# A minibinder for peptide methionine sulfoxide reductase MsrA

The binder covers a surface of MsrA where helices present aliphatic and aromatic side chains, bordered by charged residues and by loops with exposed backbone groups. The binder is a helical miniprotein of 65 residues. All structures and binding effects described here are predicted by computation rather than measured.

Target sequence: MIIGGIIFTDVTMELFEKLRNEGYEVTTFAAGSFWIAEAIFRRVQGVVATAVGYMGGELEYPTYEEVSVGDTGHVEVVQIVYDPKVVPYGKLLELFWELHNPTAPDEKGEKVPGQYGSVIFYHNEDQKSLAILSKKEIESSGKFRKDIITEIRPATRFFRAKEYHQQYFEKTASGGHIIK

Starting binder: PPLPEPRRSRIPDVERLLHTRSPAEVMQIVYETDDSALAQSLAFGLFFLAEGFTVDEIIRMLRGE

In silico complex, binder last:
Amino acid sequence: MIIGGIIFTDVTMELFEKLRNEGYEVTTFAAGSFWIAEAIFRRVQGVVATAVGYMGGELEYPTYEEVSVGDTGHVEVVQIVYDPKVVPYGKLLELFWELHNPTAPDEKGEKVPGQYGSVIFYHNEDQKSLAILSKKEIESSGKFRKDIITEIRPATRFFRAKEYHQQYFEKTASGGHIIK
Amino acid sequence: PPLPEPRRSRIPDVERLLHTRSPAEVMQIVYETDDSALAQSLAFGLFFLAEGFTVDEIIRMLRGE
């Protein structure tokens, strides 16, 4: 993730304060495959940077292989830096609901979400409030036949995935040609 | 392969559905299917169709070719 010419490998409180002082905001979504989620969010005007990685579990410095087992508590995430004057958080939430199915599998709602879990990780109280309202609105919309299982949780430490995973579709031969 | 195996096996279904169904019908399938890989690949397809990409381009992206 590059902001103002600086490459960021980990997210800290100092980074969040610097981004806020520059007028940018950060949020983190888990909506299935982070390759797909990143490709979509990078097309949004006002999204200025993205990175993919892991969040939500106790294991530090997890590998893709460890997360893929599904027992670490980590989910695949896209972390998004955006200009709220160009794209408000509410618009990012609308896209979040449209890019995956946020309901439980048919029977047995007891399984803990694994690698591809649905989670909104908020970075401040405004994001928390808007995420909660957004979930209530989508639950009442009649769009889904099953319960929305999306968790709304505070952001925790972001573990950046290896460079191979970053901007994956833009780096493949077909994706790079098509997307530019 | 650049995509997880379950998603690769569903690419023929994604291609067929994007060619034969309206965007509203495809979005309904996204919300109804228990197959998370199918749902997300269809949502990807709908998003990039709206961006002006062709089904063939979308399928090539999903295949990682």

Edits always refer to the binder, and each candidate is compared with the parent sequence, the best design up to that point.

## Candidate 1: P4R, F47H and E57R

The P4R, F47H, E57R variant is predicted to be a far worse binder than the parent sequence. Originally, binder Pro4 in the N-terminal loop grazes the target, Phe47 in helix 3 lies against target Ile40, Arg43 and Leu95, and Glu57 in helix 4 meets target Ile178. A polar histidine may suit the largely hydrophobic site of Phe47 poorly, but the variant cannot be placed reliably and no edit is isolated.

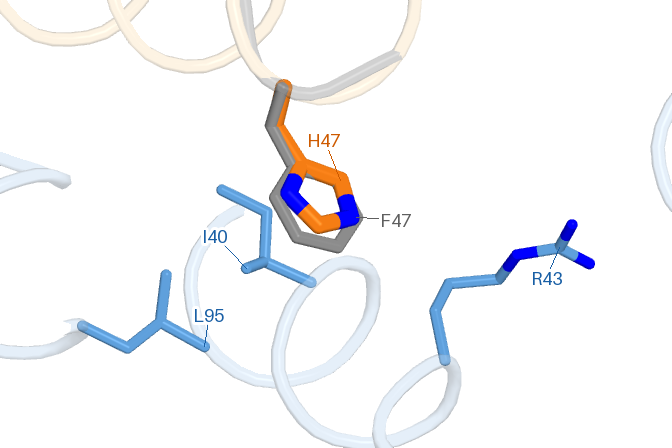
F47H overlaid on the parent pose, with the old side chain gray, the new one orange, and target Ile40, Arg43 and Leu95 blue. The close-ups each come from a single predicted structure, whose polar contacts are dashed; the text counts only contacts that most of the models share.

## Candidate 2: E32R, E57K and L62Y

Should E32R, E57K and L62Y be adopted, the target is expected to be held far more weakly. In the parent sequence, Glu32 in helix 2 brushes target Arg145, while in helix 4 Glu57 meets target Ile178 and Leu62 skims target Phe169. Two charge reversals could be unwelcome beside a surface with basic residues, but without a dependable pose the cause stays open.

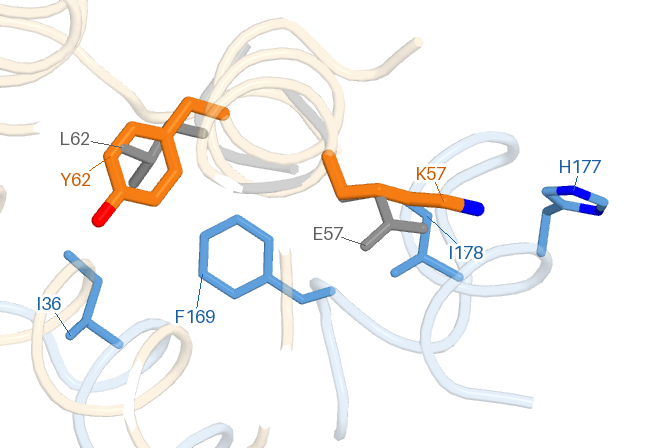
E57K and L62Y overlaid on the parent pose, with target Ile36, Phe169, His177 and Ile178.

## Candidate 3: F44L and F53L

With F44L and F53L, predicted binding ends up far worse. In helix 3, binder Phe44 spans target Ile36 and Phe169, whereas leucine reaches only Ile36. Binder loop residue 53 loses its hold on target Arg43 and Ile178. The smaller side chains probably leave hydrophobic surface uncovered, though their shares of the loss cannot be separated.

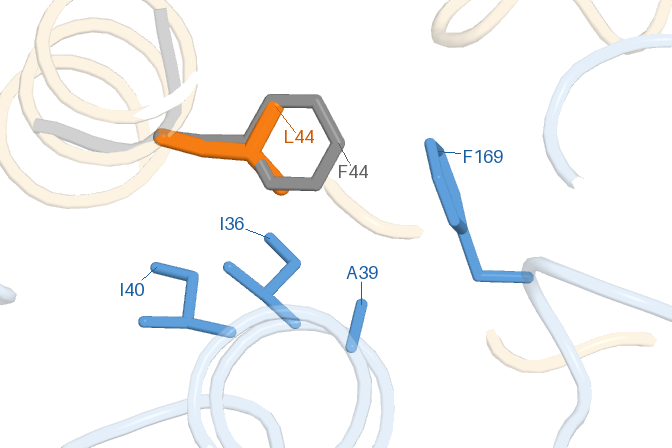
F44L beside target Ile36, Ala39, Ile40 and Phe169.

## Candidate 4: R7F

The R7F edit is classed by prediction as affinity-enhancing. Binder Arg7, in the N-terminal loop, hydrogen-bonds to target Ser33 and touches Ile36. Phenylalanine gives up that bond but rests against both residues and adds target Tyr116, suggesting that ring packing is worth more here than the polar contact. R7F is carried forward.

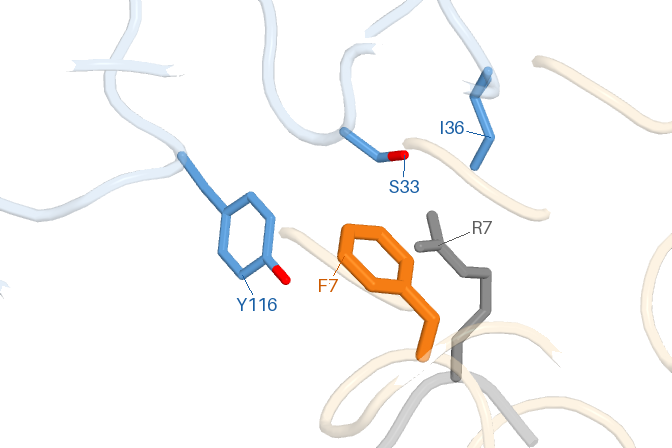
R7F beside target Ser33, Ile36 and Tyr116.

## Candidate 5: E5L and A43I

The E5L, A43I variant is modelled as a worse binder than the parent sequence. Binder Leu5, in the loop, finds no lasting partner. In helix 3, Ile43 keeps alanine's contact with target Leu99 and adds His100, but binder Tyr31 loses its backbone hydrogen bond to target Asn101. The branched side chain may crowd a close approach, although E5L could also contribute.

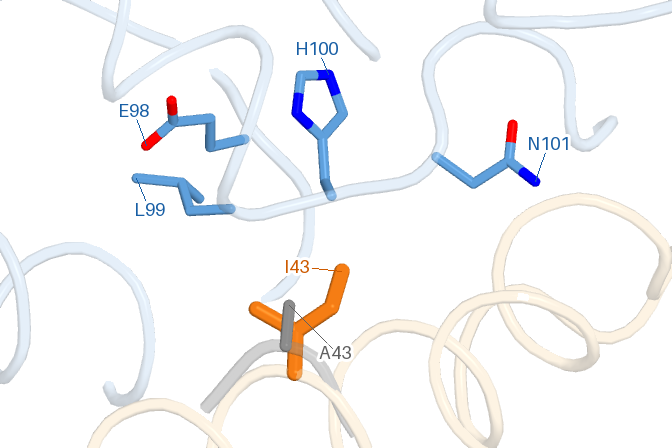
A43I beside target Glu98, Leu99, His100 and Asn101.

## Candidate 6: F7Y and M61F

If F7Y and M61F are adopted, the target is predicted to be held about equally tightly. Binder Tyr7 preserves the ring contacts and adds a hydrogen bond to the backbone of target Ser33. In helix 4, Phe61 meets target Ala173, Ser174, His177 and Ile178, where methionine only grazed Phe169. These extra contacts bring no evident gain, and the parent sequence stands.

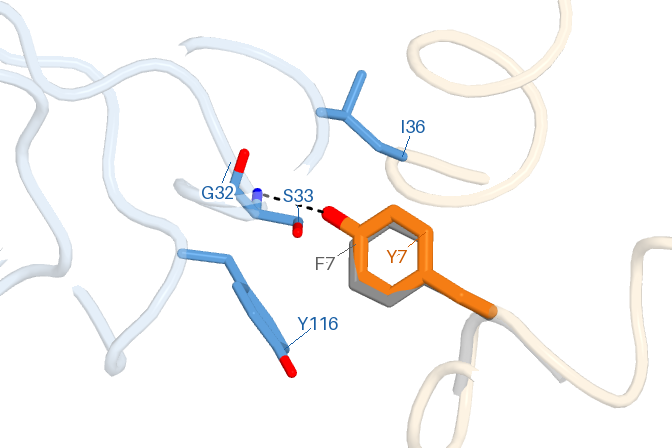
F7Y beside target Gly32, Ser33, Ile36 and Tyr116.

## Candidate 7: Y31R and S36H

As for Y31R and S36H, the binder ends up binding better in the prediction. In helix 2, Arg31 retains tyrosine's backbone hydrogen bond to target Asn101 and its packing against Lys143 and Phe144, despite bringing a positive charge near that lysine. In helix 3, His36 replaces an unengaged serine, contacts target Asp106, Glu107 and Tyr116, and hydrogen-bonds to the Glu107 backbone. This new foothold is a plausible explanation, but neither edit is tested alone. Both are kept.

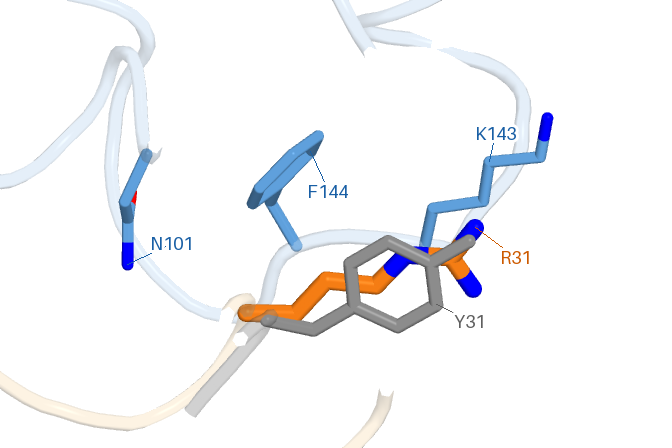
Y31R beside target Asn101, Lys143 and Phe144.

## Candidate 8: Q40T and M61R

Together, Q40T and M61R are computed to be strongly affinity-reducing. Binder Gln40, in helix 3, hydrogen-bonds to the backbone of target Ala31 and Ser33, while binder Met61 rests on target Ser174 and Ile178. Threonine lacks the amide, and arginine brings charge to a packing position. Either could matter, but the variant has no trustworthy pose to show which.

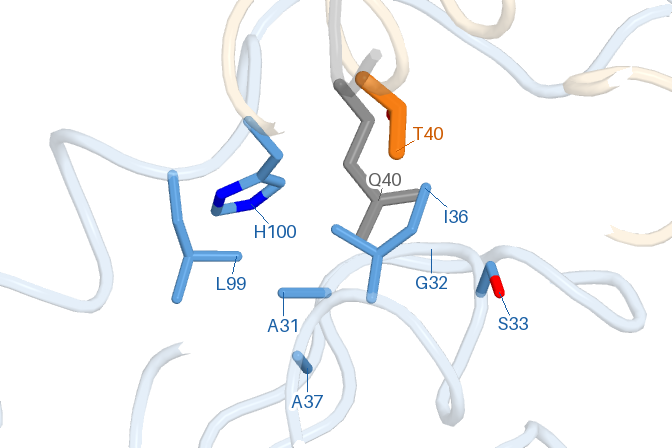
Q40T overlaid on the parent pose, near target Ala31, Gly32, Ser33 and Ile36.

## Candidate 9: F7A, F53L and E57K

The F7A, F53L, E57K variant is expected to be a worse binder than the parent sequence. Binder Ala7 loses the ring's contacts with target Ser33, Ile36 and Tyr116. Binder Leu53 keeps target Ile178 but not His177, and binder Lys57 now leans on that isoleucine too. Removing the aromatic rings probably costs more than the new packing returns.

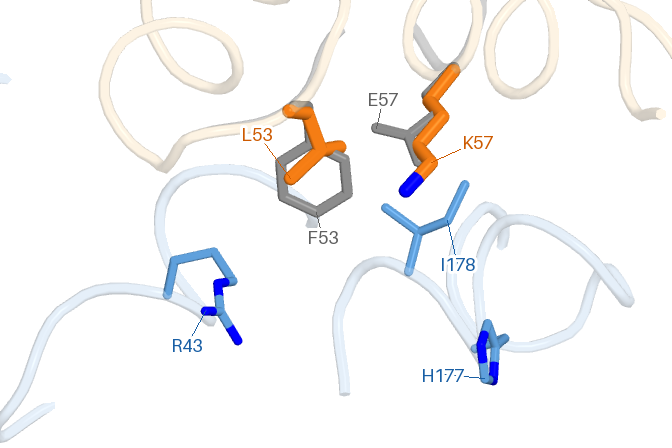
F53L and E57K beside target Arg43, His177 and Ile178.

## Candidate 10: Q40T, F48M and R60H

Should Q40T, F48M and R60H be adopted, the modelled hold on the target becomes far weaker. Binder Thr40 touches target His100 but loses the bonds to Ala31 and Ser33. In helix 3, Met48 keeps target Arg43 and gives up Ala39 and Ile178, while His60 in helix 4 loses a marginal contact with target Ser174. A second large loss involving Q40T points to the missing amide without proving it responsible.

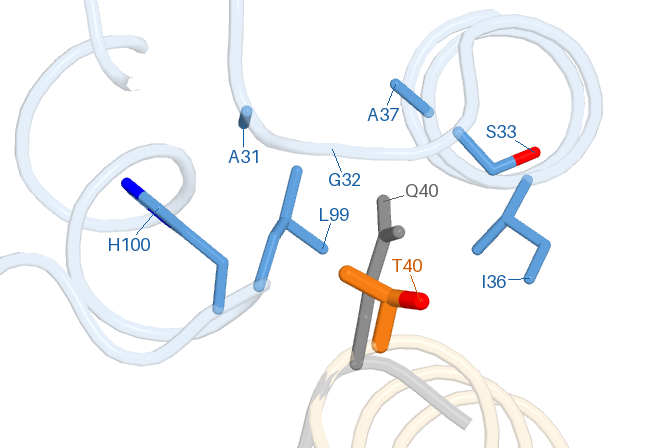
Q40T beside target Ala31, Ser33, Leu99 and His100.

## Candidate 11: F7K

With F7K, computed binding ends up worse. Binder Lys7 makes no stable contact, leaving target Ser33, Ile36 and Tyr116 without the ring. This single edit supports the inference that a flat aromatic face suits the site better than a flexible, charged chain.

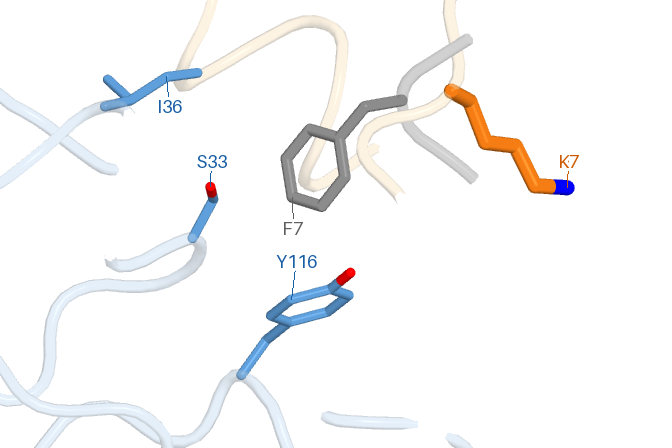
F7K beside target Ser33, Ile36 and Tyr116.

## Candidate 12: Q40N

The Q40N edit is classed by prediction as about affinity-neutral. Binder Asn40 preserves the hydrogen bonds to the backbone of target Ala31 and Ser33 and adds one to that of Leu99, while packing less extensively. Set beside threonine, this suggests that the amide matters more than side-chain length. The parent sequence keeps Gln40.

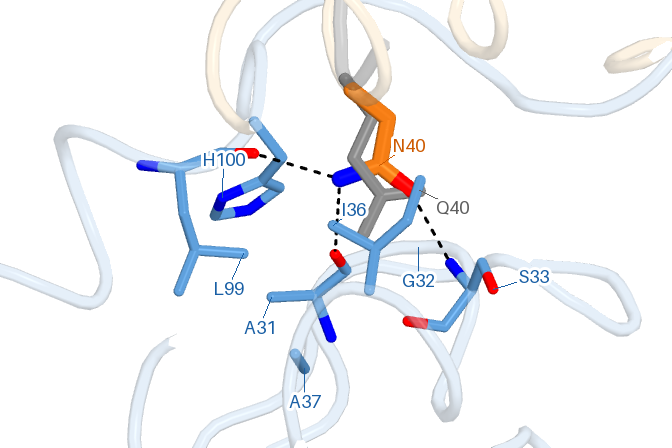
Q40N beside target Ala31, Ser33, Ile36 and Leu99.

## Candidate 13: L3F, Q40N and S41L

The L3F, Q40N, S41L variant is predicted to be a better binder than the parent sequence. In the binder's N-terminal loop, Leu3 meets only target Trp35, whereas Phe3 also reaches Ile36 and Phe169. In helix 3, Leu41 settles against target Ile36, which serine hardly reached, and binder Asn40 again bonds to the target backbone. Since Q40N alone is neutral, the added hydrophobic packing is the likelier source of the gain. All three edits are carried forward.

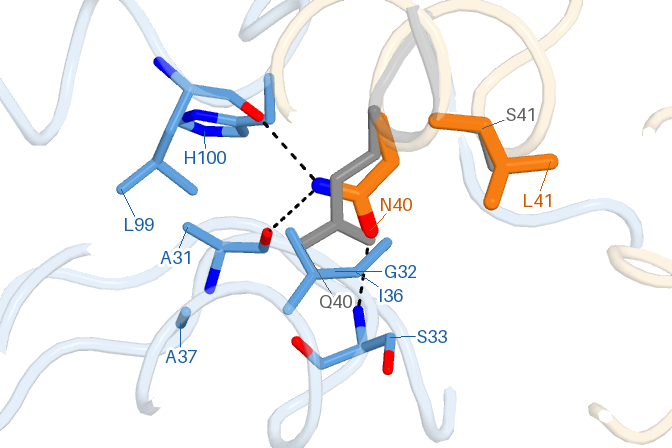
Q40N and S41L beside target Ala31, Ser33, Ile36 and Leu99.

## Candidate 14: F3E and F47M

If F3E and F47M are adopted, the target is expected to be held more weakly. Binder Glu3 only skims target Trp35 and Tyr168, abandoning the ring's packing. Binder Met47 keeps target Ile40 and Leu95 and trades Arg43 for Glu98 and Leu99. A carboxylate seems poorly matched to the hydrophobic patch, though methionine may share the cost.

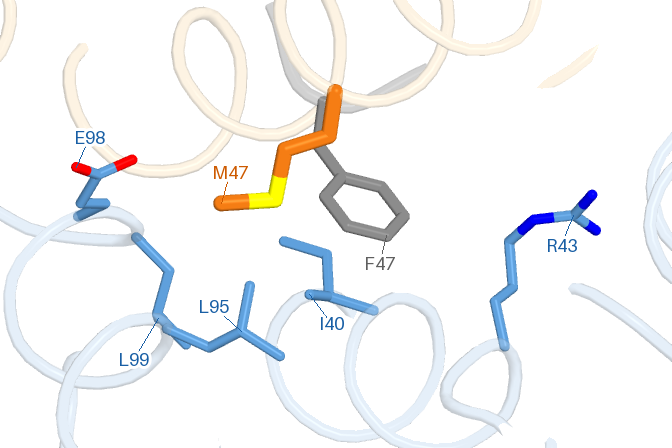
F47M beside target Ile40, Arg43, Leu95, Glu98 and Leu99.

## Candidate 15: E32S and F48Q

As for E32S and F48Q, predicted binding ends up about as good as before. Binder residue 32 is peripheral in either form. Binder Gln48 merely brushes target Arg43, where phenylalanine also covered Ala39 and Ile178. The contacts do not explain why this loss is tolerated. Neither edit is kept.

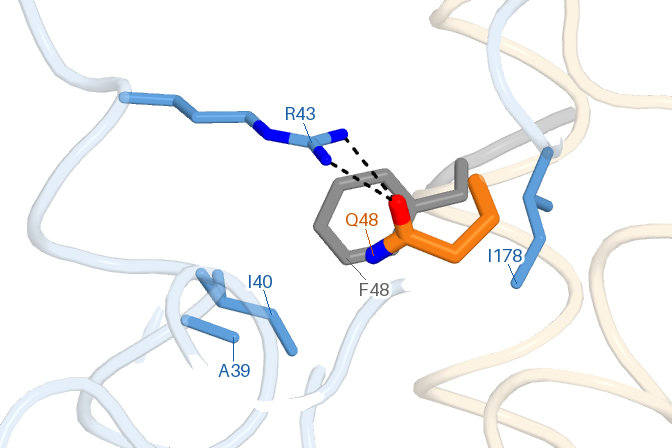
F48Q beside target Ala39, Ile40, Arg43 and Ile178.

## The final design and what the target favors

The best design is candidate 13, which carries L3F, R7F, Y31R, S36H, Q40N and S41L. It is predicted to bind far better than the starting binder, with a confidently modelled interface.

Final binder: PPFPEPFRSRIPDVERLLHTRSPAEVMQIVRETDDHALANLLAFGLFFLAEGFTVDEIIRMLRGE

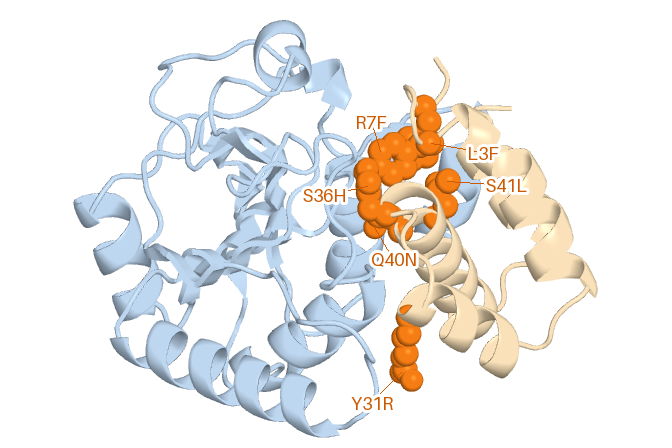
The final complex, with the target pale blue, the binder pale orange and the side chains that differ from the start as orange spheres.

The predictions favor hydrophobic cover over target Trp35, Ile36 and Phe169, supplied by binder Phe3, Leu41 and Phe44, with binder Phe47 and Phe53 extending it toward target Leu95 and Ile178. The clearest preference is for an aromatic ring at binder position 7, against target Ser33 and Tyr116. Binder position 40 appears to need an amide, glutamine or asparagine, to bond to the target backbone.

Around this core, the favored design places His36 against target Asp106 and Tyr116 and Arg31 against target Lys143 and Phe144. It also retains backbone bonds to target Asn101 and salt bridges from binder Asp34 and Glu51 to target Lys146 and Arg43, although no edit tests those bridges.

The predictions disfavor small or charged side chains at binder position 7. With less certainty, because the edits come in groups, they also discourage threonine at 40, glutamate at 3, added bulk at 43, positive charge at 57, and loss of the phenylalanines at 44, 47 and 53.